Shaping a nanobody interface against a glutaredoxin domain

A site that mixes greasy side chains, charged groups and glycines poses a problem of fit and of solvation. A binder must cover the nonpolar surface closely while offering new partners to the polar groups it takes out of water. Here the site is formed mainly by a helix and nearby loops of a glutaredoxin domain-containing protein from Chloroflexota, and the binder is a nanobody (VHH) of 126 residues.

Target sequence: MPNTEQPPADGVAIVYTHPTCGYCVLLKEDLSKDQIEYREIDVSKEPEKWSEVERLSGGDKITPVMVTATGEVEIGYKGIGCNYG

Starting nanobody: QVQLQESGGGLVAAGGSLRLSCAASGNIDNLLAMGWYRQAPGKERELVASIYRNGRTDYADSVKGRFTISRDNAKNTVYLAMASLKPEDTAVYYCAAEFARFDPYDPANAYKETYWGQGTQVTVSS

Predicted complex (target, then binder):
Amino acid sequence: MPNTEQPPADGVAIVYTHPTCGYCVLLKEDLSKDQIEYREIDVSKEPEKWSEVERLSGGDKITPVMVTATGEVEIGYKGIGCNYG
Amino acid sequence: QVQLQESGGGLVAAGGSLRLSCAASGNIDNLLAMGWYRQAPGKERELVASIYRNGRTDYADSVKGRFTISRDNAKNTVYLAMASLKPEDTAVYYCAAEFARFDPYDPANAYKETYWGQGTQVTVSS
Repeated sequence: MPNTEQPPADGVAIVYTHPTCGYCVLLKEDLSKDQIEYREIDVSKEPEKWSEVERLSGGDKITPVMVTATGEVEIGYKGIGCNYG
Repeated sequence: QVQLQESGGGLVAAGGSLRLSCAASGNIDNLLAMGWYRQAPGKERELVASIYRNGRTDYADSVKGRFTISRDNAKNTVYLAMASLKPEDTAVYYCAAEFARFDPYDPANAYKETYWGQGTQVTVSS
């Protein structure tokens, strides 16, 4: 089932992260290597953003979650993430 | 340690087919992806096809429509079905498996570790 969302208004990917999650580090490294611009939202600093993560992931408190510049939603890093639920 | 056992290479006429296999064994926890790279003499090793743990696949443009990667999760084995082979497909094909590893002193820090097979020669005669 494809996860899609309206593209971010400024064309910049959005990545929801948590500082205790190593998969977030791996995703950010890949994005930097590929020269993909993104805005990071650290859910440990903005806990209210967990509701958006849950909406995007279909109910899970999981990181990372990315909304790409084209509006695709990617849950986890290559399908694996950290669950905080 | 992880060990990768490749099989299925050989000599084939142009237009022919081959199927490569790669079985992973050892410490296979936290597998991210498995796939195939190839290297022709004098060229850089290049991605041919990969399959992620979540089933998503990537292919090099030069093989799209001709090669298919698949995985048997029970056997931790990936297969590369190669059809419509061309002389330009001639190369050593390497299985690769990529794992997430975590720093034992800081588990929030992660890195990727890649294991490689010994390589199997595919030669496509004109």

Nothing here has been assayed, and all structures and effects on binding are a model's predictions. Numbering runs sequentially along each chain and follows no antibody scheme.

In the starting design, L32 of CDR1 lies against target Y77 and K78, while R53 and N54 of CDR2 meet target I80 and K78, respectively. CDR3 covers the helix and the loop before it: A100 rests on target Y23, F102 on G22 and Y23, A108 on T20, and A110 on G22 and L26. Binder E98 forms a salt bridge with target K78. Binder K112 lies along target L26, pairs with D30 and hydrogen-bonds to Y77, although it also sits near the like charge of K78.

1. The variant A110W/K112L ranks far worse than the starting design. In CDR3, a bulky indole replaces the methyl group against target G22 and L26, and leucine cannot supply the lysine's salt bridge to D30 or hydrogen bond to Y77. The model finds no reliable binding geometry. Crowding, lost polar bonds or both could be responsible, and neither mutation is kept.

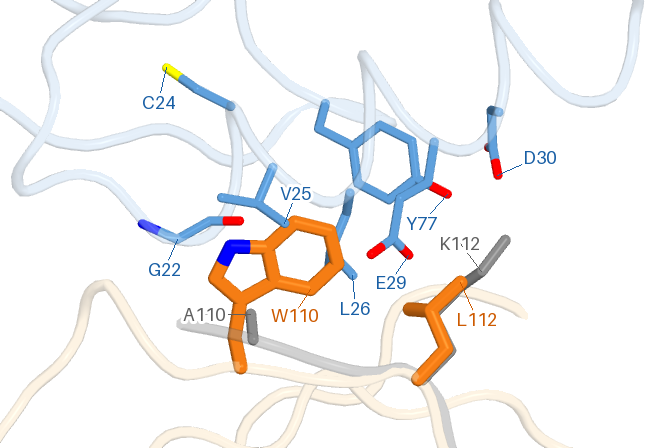
A110W/K112L laid onto the earlier design's pose, with old side chains in gray, new ones in orange and target residues, including G22, L26, D30 and Y77, in blue. These views use one predicted model apiece and draw its polar contacts as dashes; the description keeps to bonds found in a majority of the models.

2. A110F, made alone, is predicted to impair binding severely. Binder K112 is intact this time, yet the nanobody again cannot be placed with confidence. The original alanine lies against target G22 and L26, and because glycine has no side chain, such a contact can bring the binder very near the helix backbone. A phenyl ring probably does not fit there.

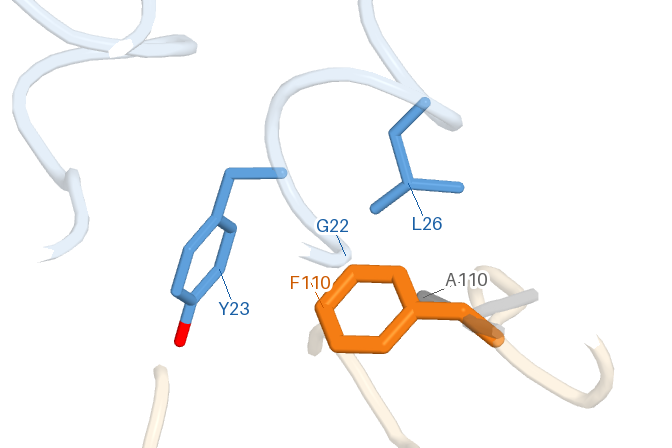
A110F with target G22, Y23 and L26.

3. With R53M, predicted affinity is essentially unchanged. The CDR2 arginine lies against target I80, whereas methionine only grazes I80 and K78. Giving up both the charge and some packing has little net effect, which suggests that this side chain contributes little. The starting design remains the best so far.

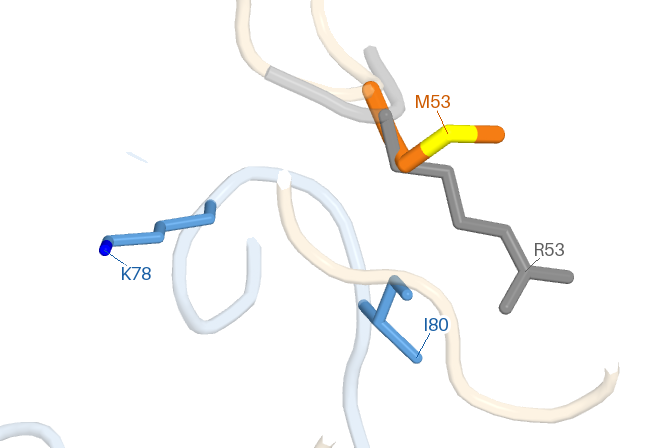
R53M beside target K78 and I80.

4. A108D comes out level with the starting design. The CDR3 alanine's contact with target T20 disappears, and the aspartate only brushes V25. Meanwhile binder P107 settles onto T20 and binder A110 reaches V25. These neighboring contacts may make up for the one lost, but the mutation is not carried forward.

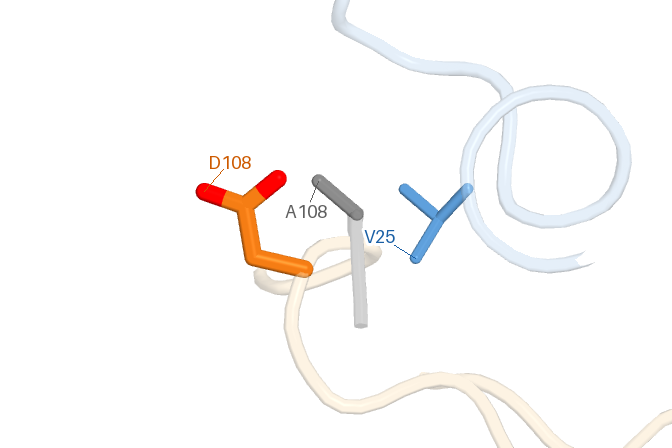
A108D near target V25, with the old binder laid onto the new pose.

5. Y52F/A110G falls far behind in the prediction. In CDR2, position 52 loses the hydroxyl of a tyrosine that hardly reaches target K78. In CDR3, position 110 loses the methyl that meets target G22 and L26, and its backbone gains flexibility. No dependable complex emerges. A looser fit on the helix is plausible, although this pair cannot show which mutation does the harm.

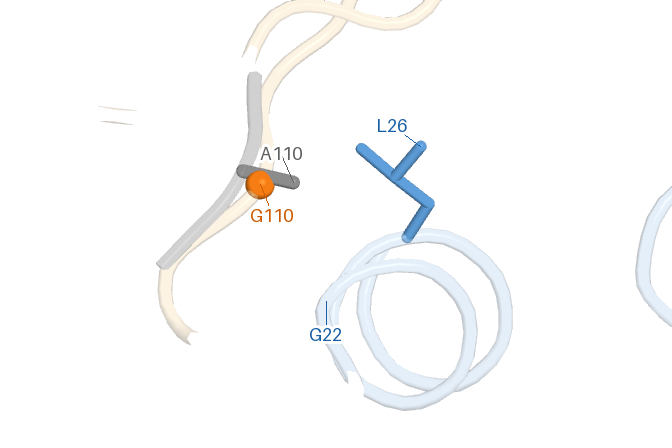
A110G with target G22 and L26.

6. F102Y makes the modelled interaction much weaker. The original CDR3 phenyl ring rests on target G22 and Y23, and tyrosine adds only a hydroxyl at its tip, yet the binder's placement becomes uncertain. One possible reason is that the hydroxyl would be buried without a hydrogen-bond partner, so that nothing repays the cost of taking it out of water.

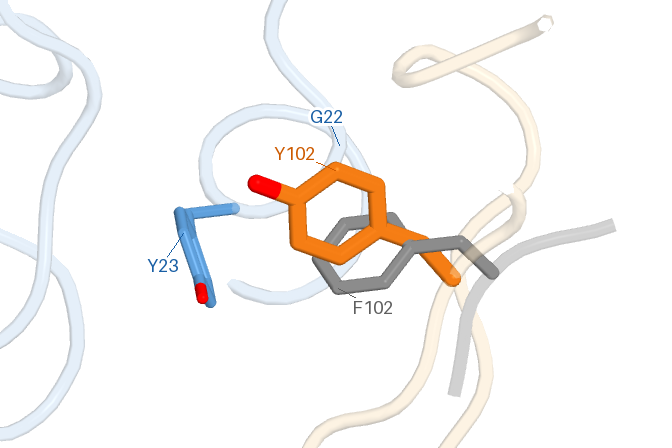
F102Y beside target G22 and Y23.

7. Predicted affinity decreases sharply with E98V. The CDR3 glutamate forms a salt bridge with target K78, which a short, nonpolar valine cannot do, and the model no longer settles on a trustworthy arrangement. The acid may be especially useful because it offsets the positive charges of target K78 and binder K112, which lie close together.

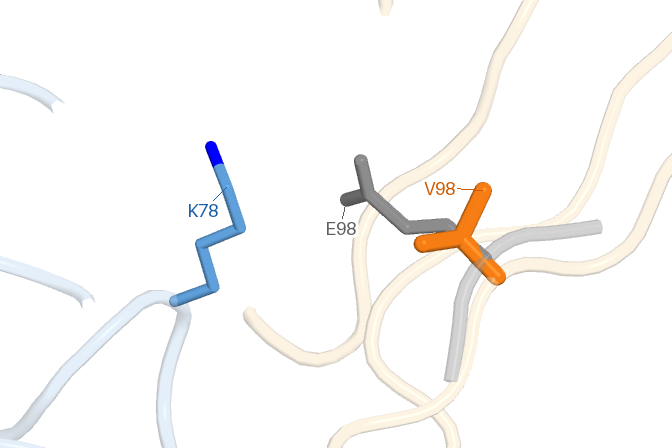
E98V with target K78.

8. Y52Q comes out far ahead in the prediction and becomes the best design so far. Where the CDR2 tyrosine only skims target K78, glutamine lies against it. A slimmer, flexible polar side chain may suit the surroundings of this lysine better than a rigid ring. No new hydrogen bond appears, however, so the contacts explain the size of the gain only in part.

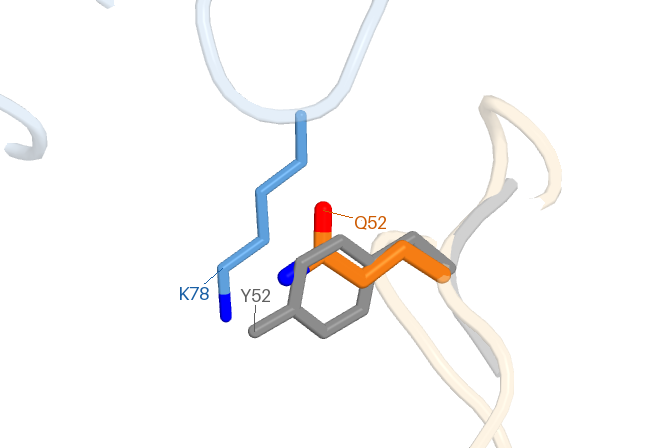
Y52Q with target K78.

9. Q52Y/A100V ranks far worse than the Y52Q design. The restored tyrosine does lie against target K78 here, as does binder L32, and the CDR3 valine reaches target L26 as well as Y23. However, the salt bridge from binder E98 to K78 is lost, and the added packing apparently cannot compensate. Since the variant also undoes a large gain, it gives no separate verdict on valine.

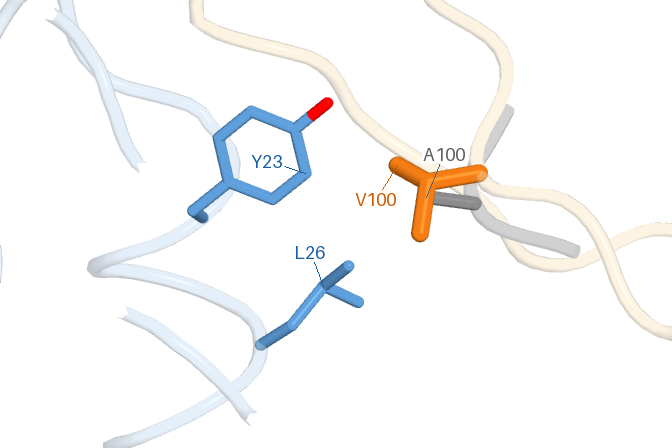
A100V with target Y23 and L26.

10. F102P, made on the Y52Q design, is predicted to impair binding. The phenylalanine covers target G22 and Y23, whereas proline keeps no lasting contact with the target. Binder L32 gains a contact with target K78, but this seems a poor exchange for the aromatic surface. Proline also restricts the backbone and may alter the shape of CDR3.

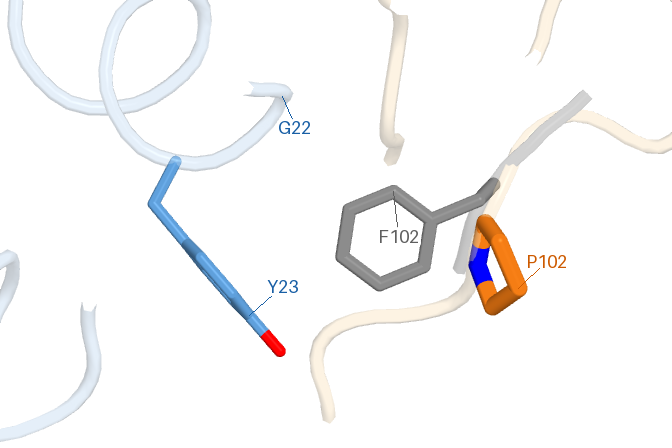
F102P with target G22 and Y23.

11. With A110K, the modelled interaction gets far weaker. A long, charged side chain replaces the methyl against target G22 and L26, and the model cannot dock the variant convincingly. Lysine is much more flexible than phenylalanine, yet both fare badly here, which points to a shortage of room. Burying a charge beside leucine could add to the cost.

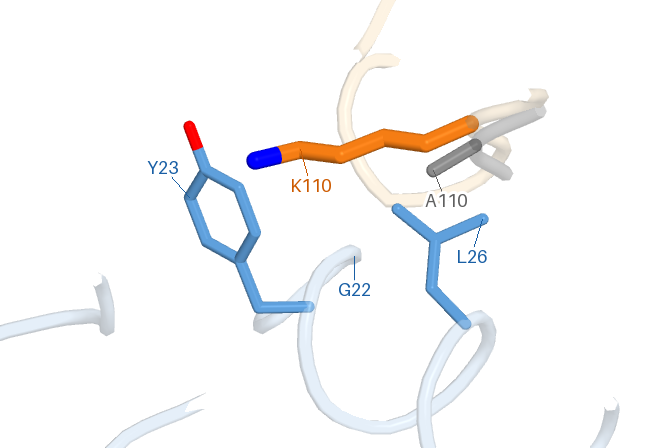
A110K with target G22, Y23 and L26.

12. F102W increases predicted affinity and joins Y52Q in the best design so far. The indole keeps the contacts with target G22 and Y23 and extends to C82. Binder L32 now meets target Y23 and binder A110 reaches V25, while P107 replaces A108 against target T20. A broader ring appears to fill this patch better, which suggests that tyrosine's difficulty lies in its hydroxyl more than its size.

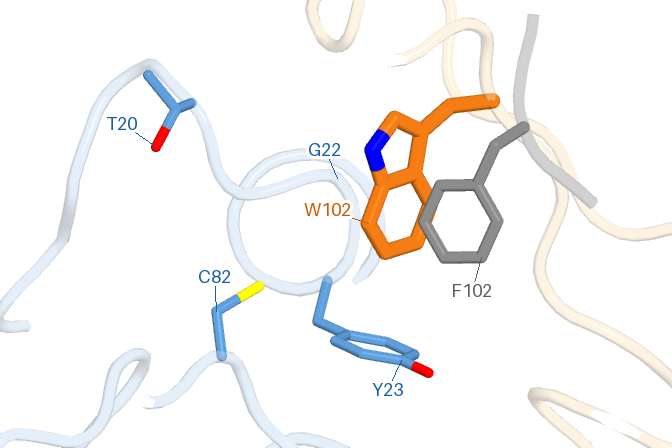
F102W with target T20, G22, Y23 and C82.

13. R56T ranks about the same as the Y52Q/F102W design and is not kept. In that design the CDR2 arginine forms a salt bridge with target E74, while threonine makes no persistent contact. Unlike the pairing of binder E98 with target K78, this one seems dispensable, perhaps because water solvates the separated charges about as well as they stabilize each other.

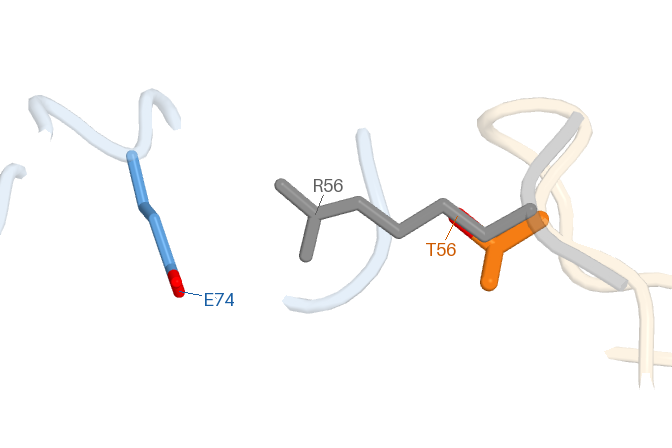
R56T with target E74.

14. L32V/P107Q comes out behind in the prediction. In CDR1, leucine lies against target Y23 and Y77, but the shorter valine meets K78 instead. In CDR3, glutamine preserves proline's contact with target T20 and adds a hydrogen bond to its backbone. Binder K112, however, loses its hydrogen bond to target Y77. The losses around the tyrosines may outweigh the new bond, though the two mutations cannot be judged separately.

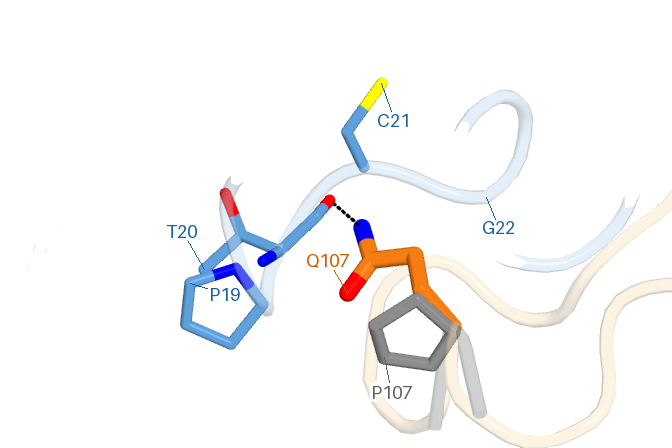
P107Q with target P19, T20, C21 and G22.

15. N54Y/P107L causes a large decrease in predicted affinity. In the best design so far, binder N54 touches target K78 and G79 and makes a backbone-to-backbone hydrogen bond with K78. Tyrosine retains only the G79 contact. Leucine at 107 still meets target T20, but binder W102 loses touch with C82. Either the bulkier CDR2 residue or the loss of proline's rigidity might shift the loops.

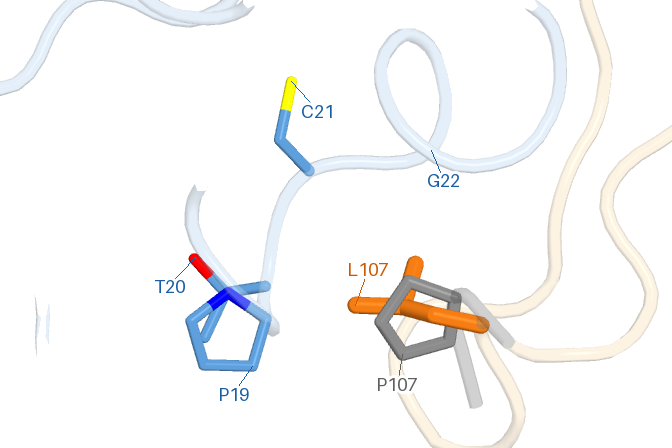
P107L with target P19, T20, C21 and G22.

16. R53E leaves the modelled interaction about as strong as before. The arginine's packing against target I80 gives way to glancing contact with I80 and K78. Reversing a charge near a lysine might be expected to help, but no salt bridge forms. As with methionine, exchanging one long side chain for another seems to matter little, and arginine stays.

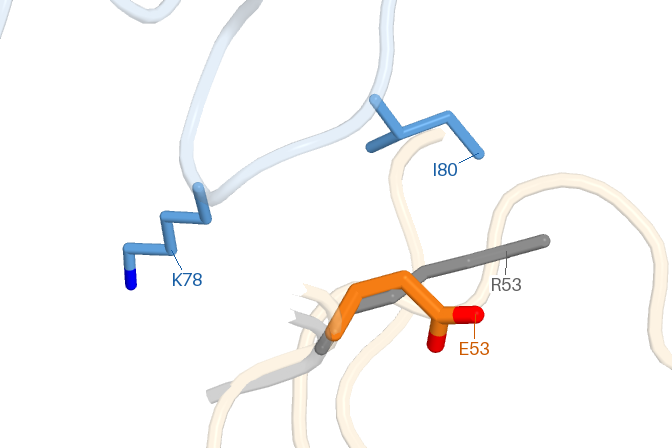
R53E beside target K78 and I80.

17. N30G/R53G is predicted to improve binding, and both mutations enter the best design so far. In CDR1, N30 gives up its packing and hydrogen bond with target Y23, leaving a glycine that scarcely reaches Y23 or I80. In CDR2, position 53 trades packing on target I80 for a backbone-to-backbone hydrogen bond with K78. Glycine's conformational freedom may allow that bond, but neither mutation is tested alone, so the gain belongs to the pair.

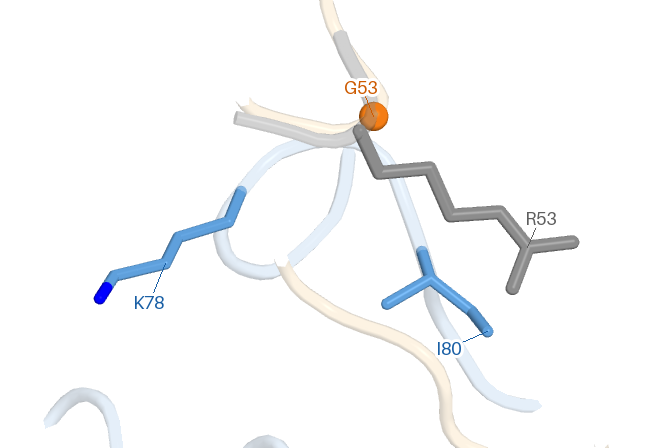
R53G beside target K78 and I80.

18. Y111F makes no appreciable difference to the prediction. With or without its hydroxyl, this CDR3 ring has only marginal contact with target L26. Although it sits between binder A110 and K112, both closely engaged with the helix, its hydroxyl appears to play little part. The tyrosine is retained.

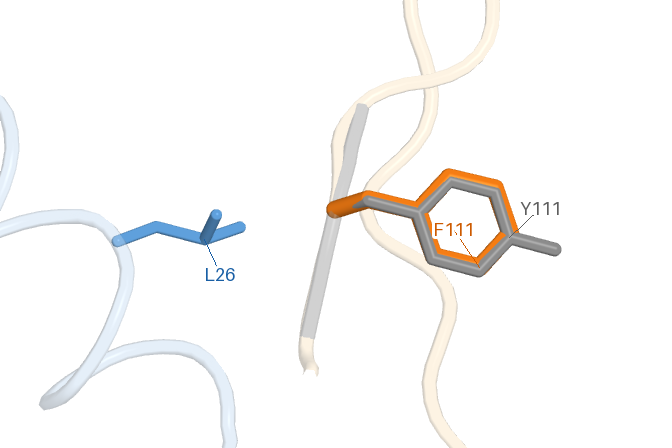
Y111F with target L26.

19. A110G, now made alone, ranks far worse than the best design so far. Alanine nestles against target G22, V25 and L26, whereas glycine keeps only a faint contact with L26. Removing the methyl probably leaves a gap and may loosen the loop. Taken with the phenylalanine and lysine variants, this suggests a space closely matched to alanine.

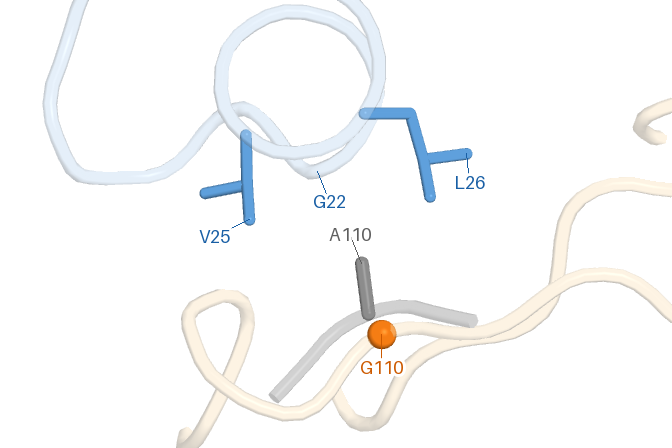
A110G with target G22, V25 and L26.

The best design overall is N30G/Y52Q/R53G/F102W. It ranks far better than the starting nanobody, and its interface is predicted with confidence.

Final sequence: QVQLQESGGGLVAAGGSLRLSCAASGNIDGLLAMGWYRQAPGKERELVASIQGNGRTDYADSVKGRFTISRDNAKNTVYLAMASLKPEDTAVYYCAAEFARWDPYDPANAYKETYWGQGTQVTVSS

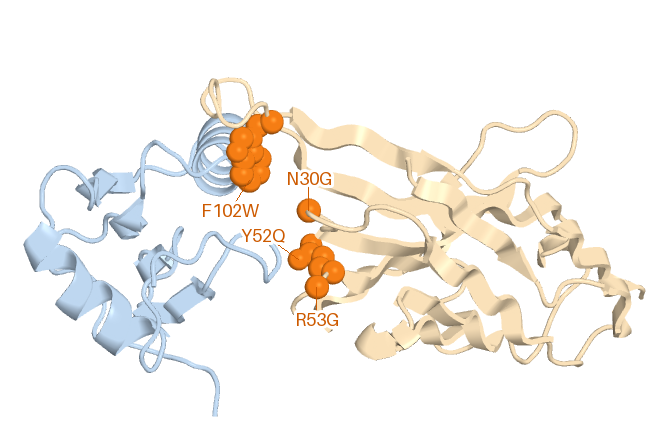
The whole final complex, with the target in pale blue, the binder in pale orange and the side chains that differ from the start as orange spheres.

On the target helix, the predictions favor closely fitted, largely nonpolar side chains. Binder position 102 does best with tryptophan, which in the final design spans target C21, G22, Y23 and C82. Position 110 does best with alanine against G22, V25 and L26. Around them, binder L32 covers target Y23 and Y77, A100 meets Y23, and P107 meets T20, although none of these is tested alone.

Around target K78, the predictions favor polar side chains and backbone pairing: glutamate at binder position 98 for the salt bridge, glutamine at 52 alongside the lysine, and main-chain hydrogen bonds from G53 and N54. The support for G53 comes jointly with G30. Binder K112 links target L26, D30 and Y77 and, like N54, seems worth preserving, though each is changed only in a double mutant. The salt bridge from R56 and the side chains at 108 and 111 appear less critical.

The changes to avoid, according to the predictions, are enlarging or removing the methyl at binder position 110, placing tyrosine or proline at 102, and replacing the acid at 98 with a nonpolar group. Extra contacts elsewhere are unlikely to help if they come at the expense of the fit on the helix or the polar bonds to target K78.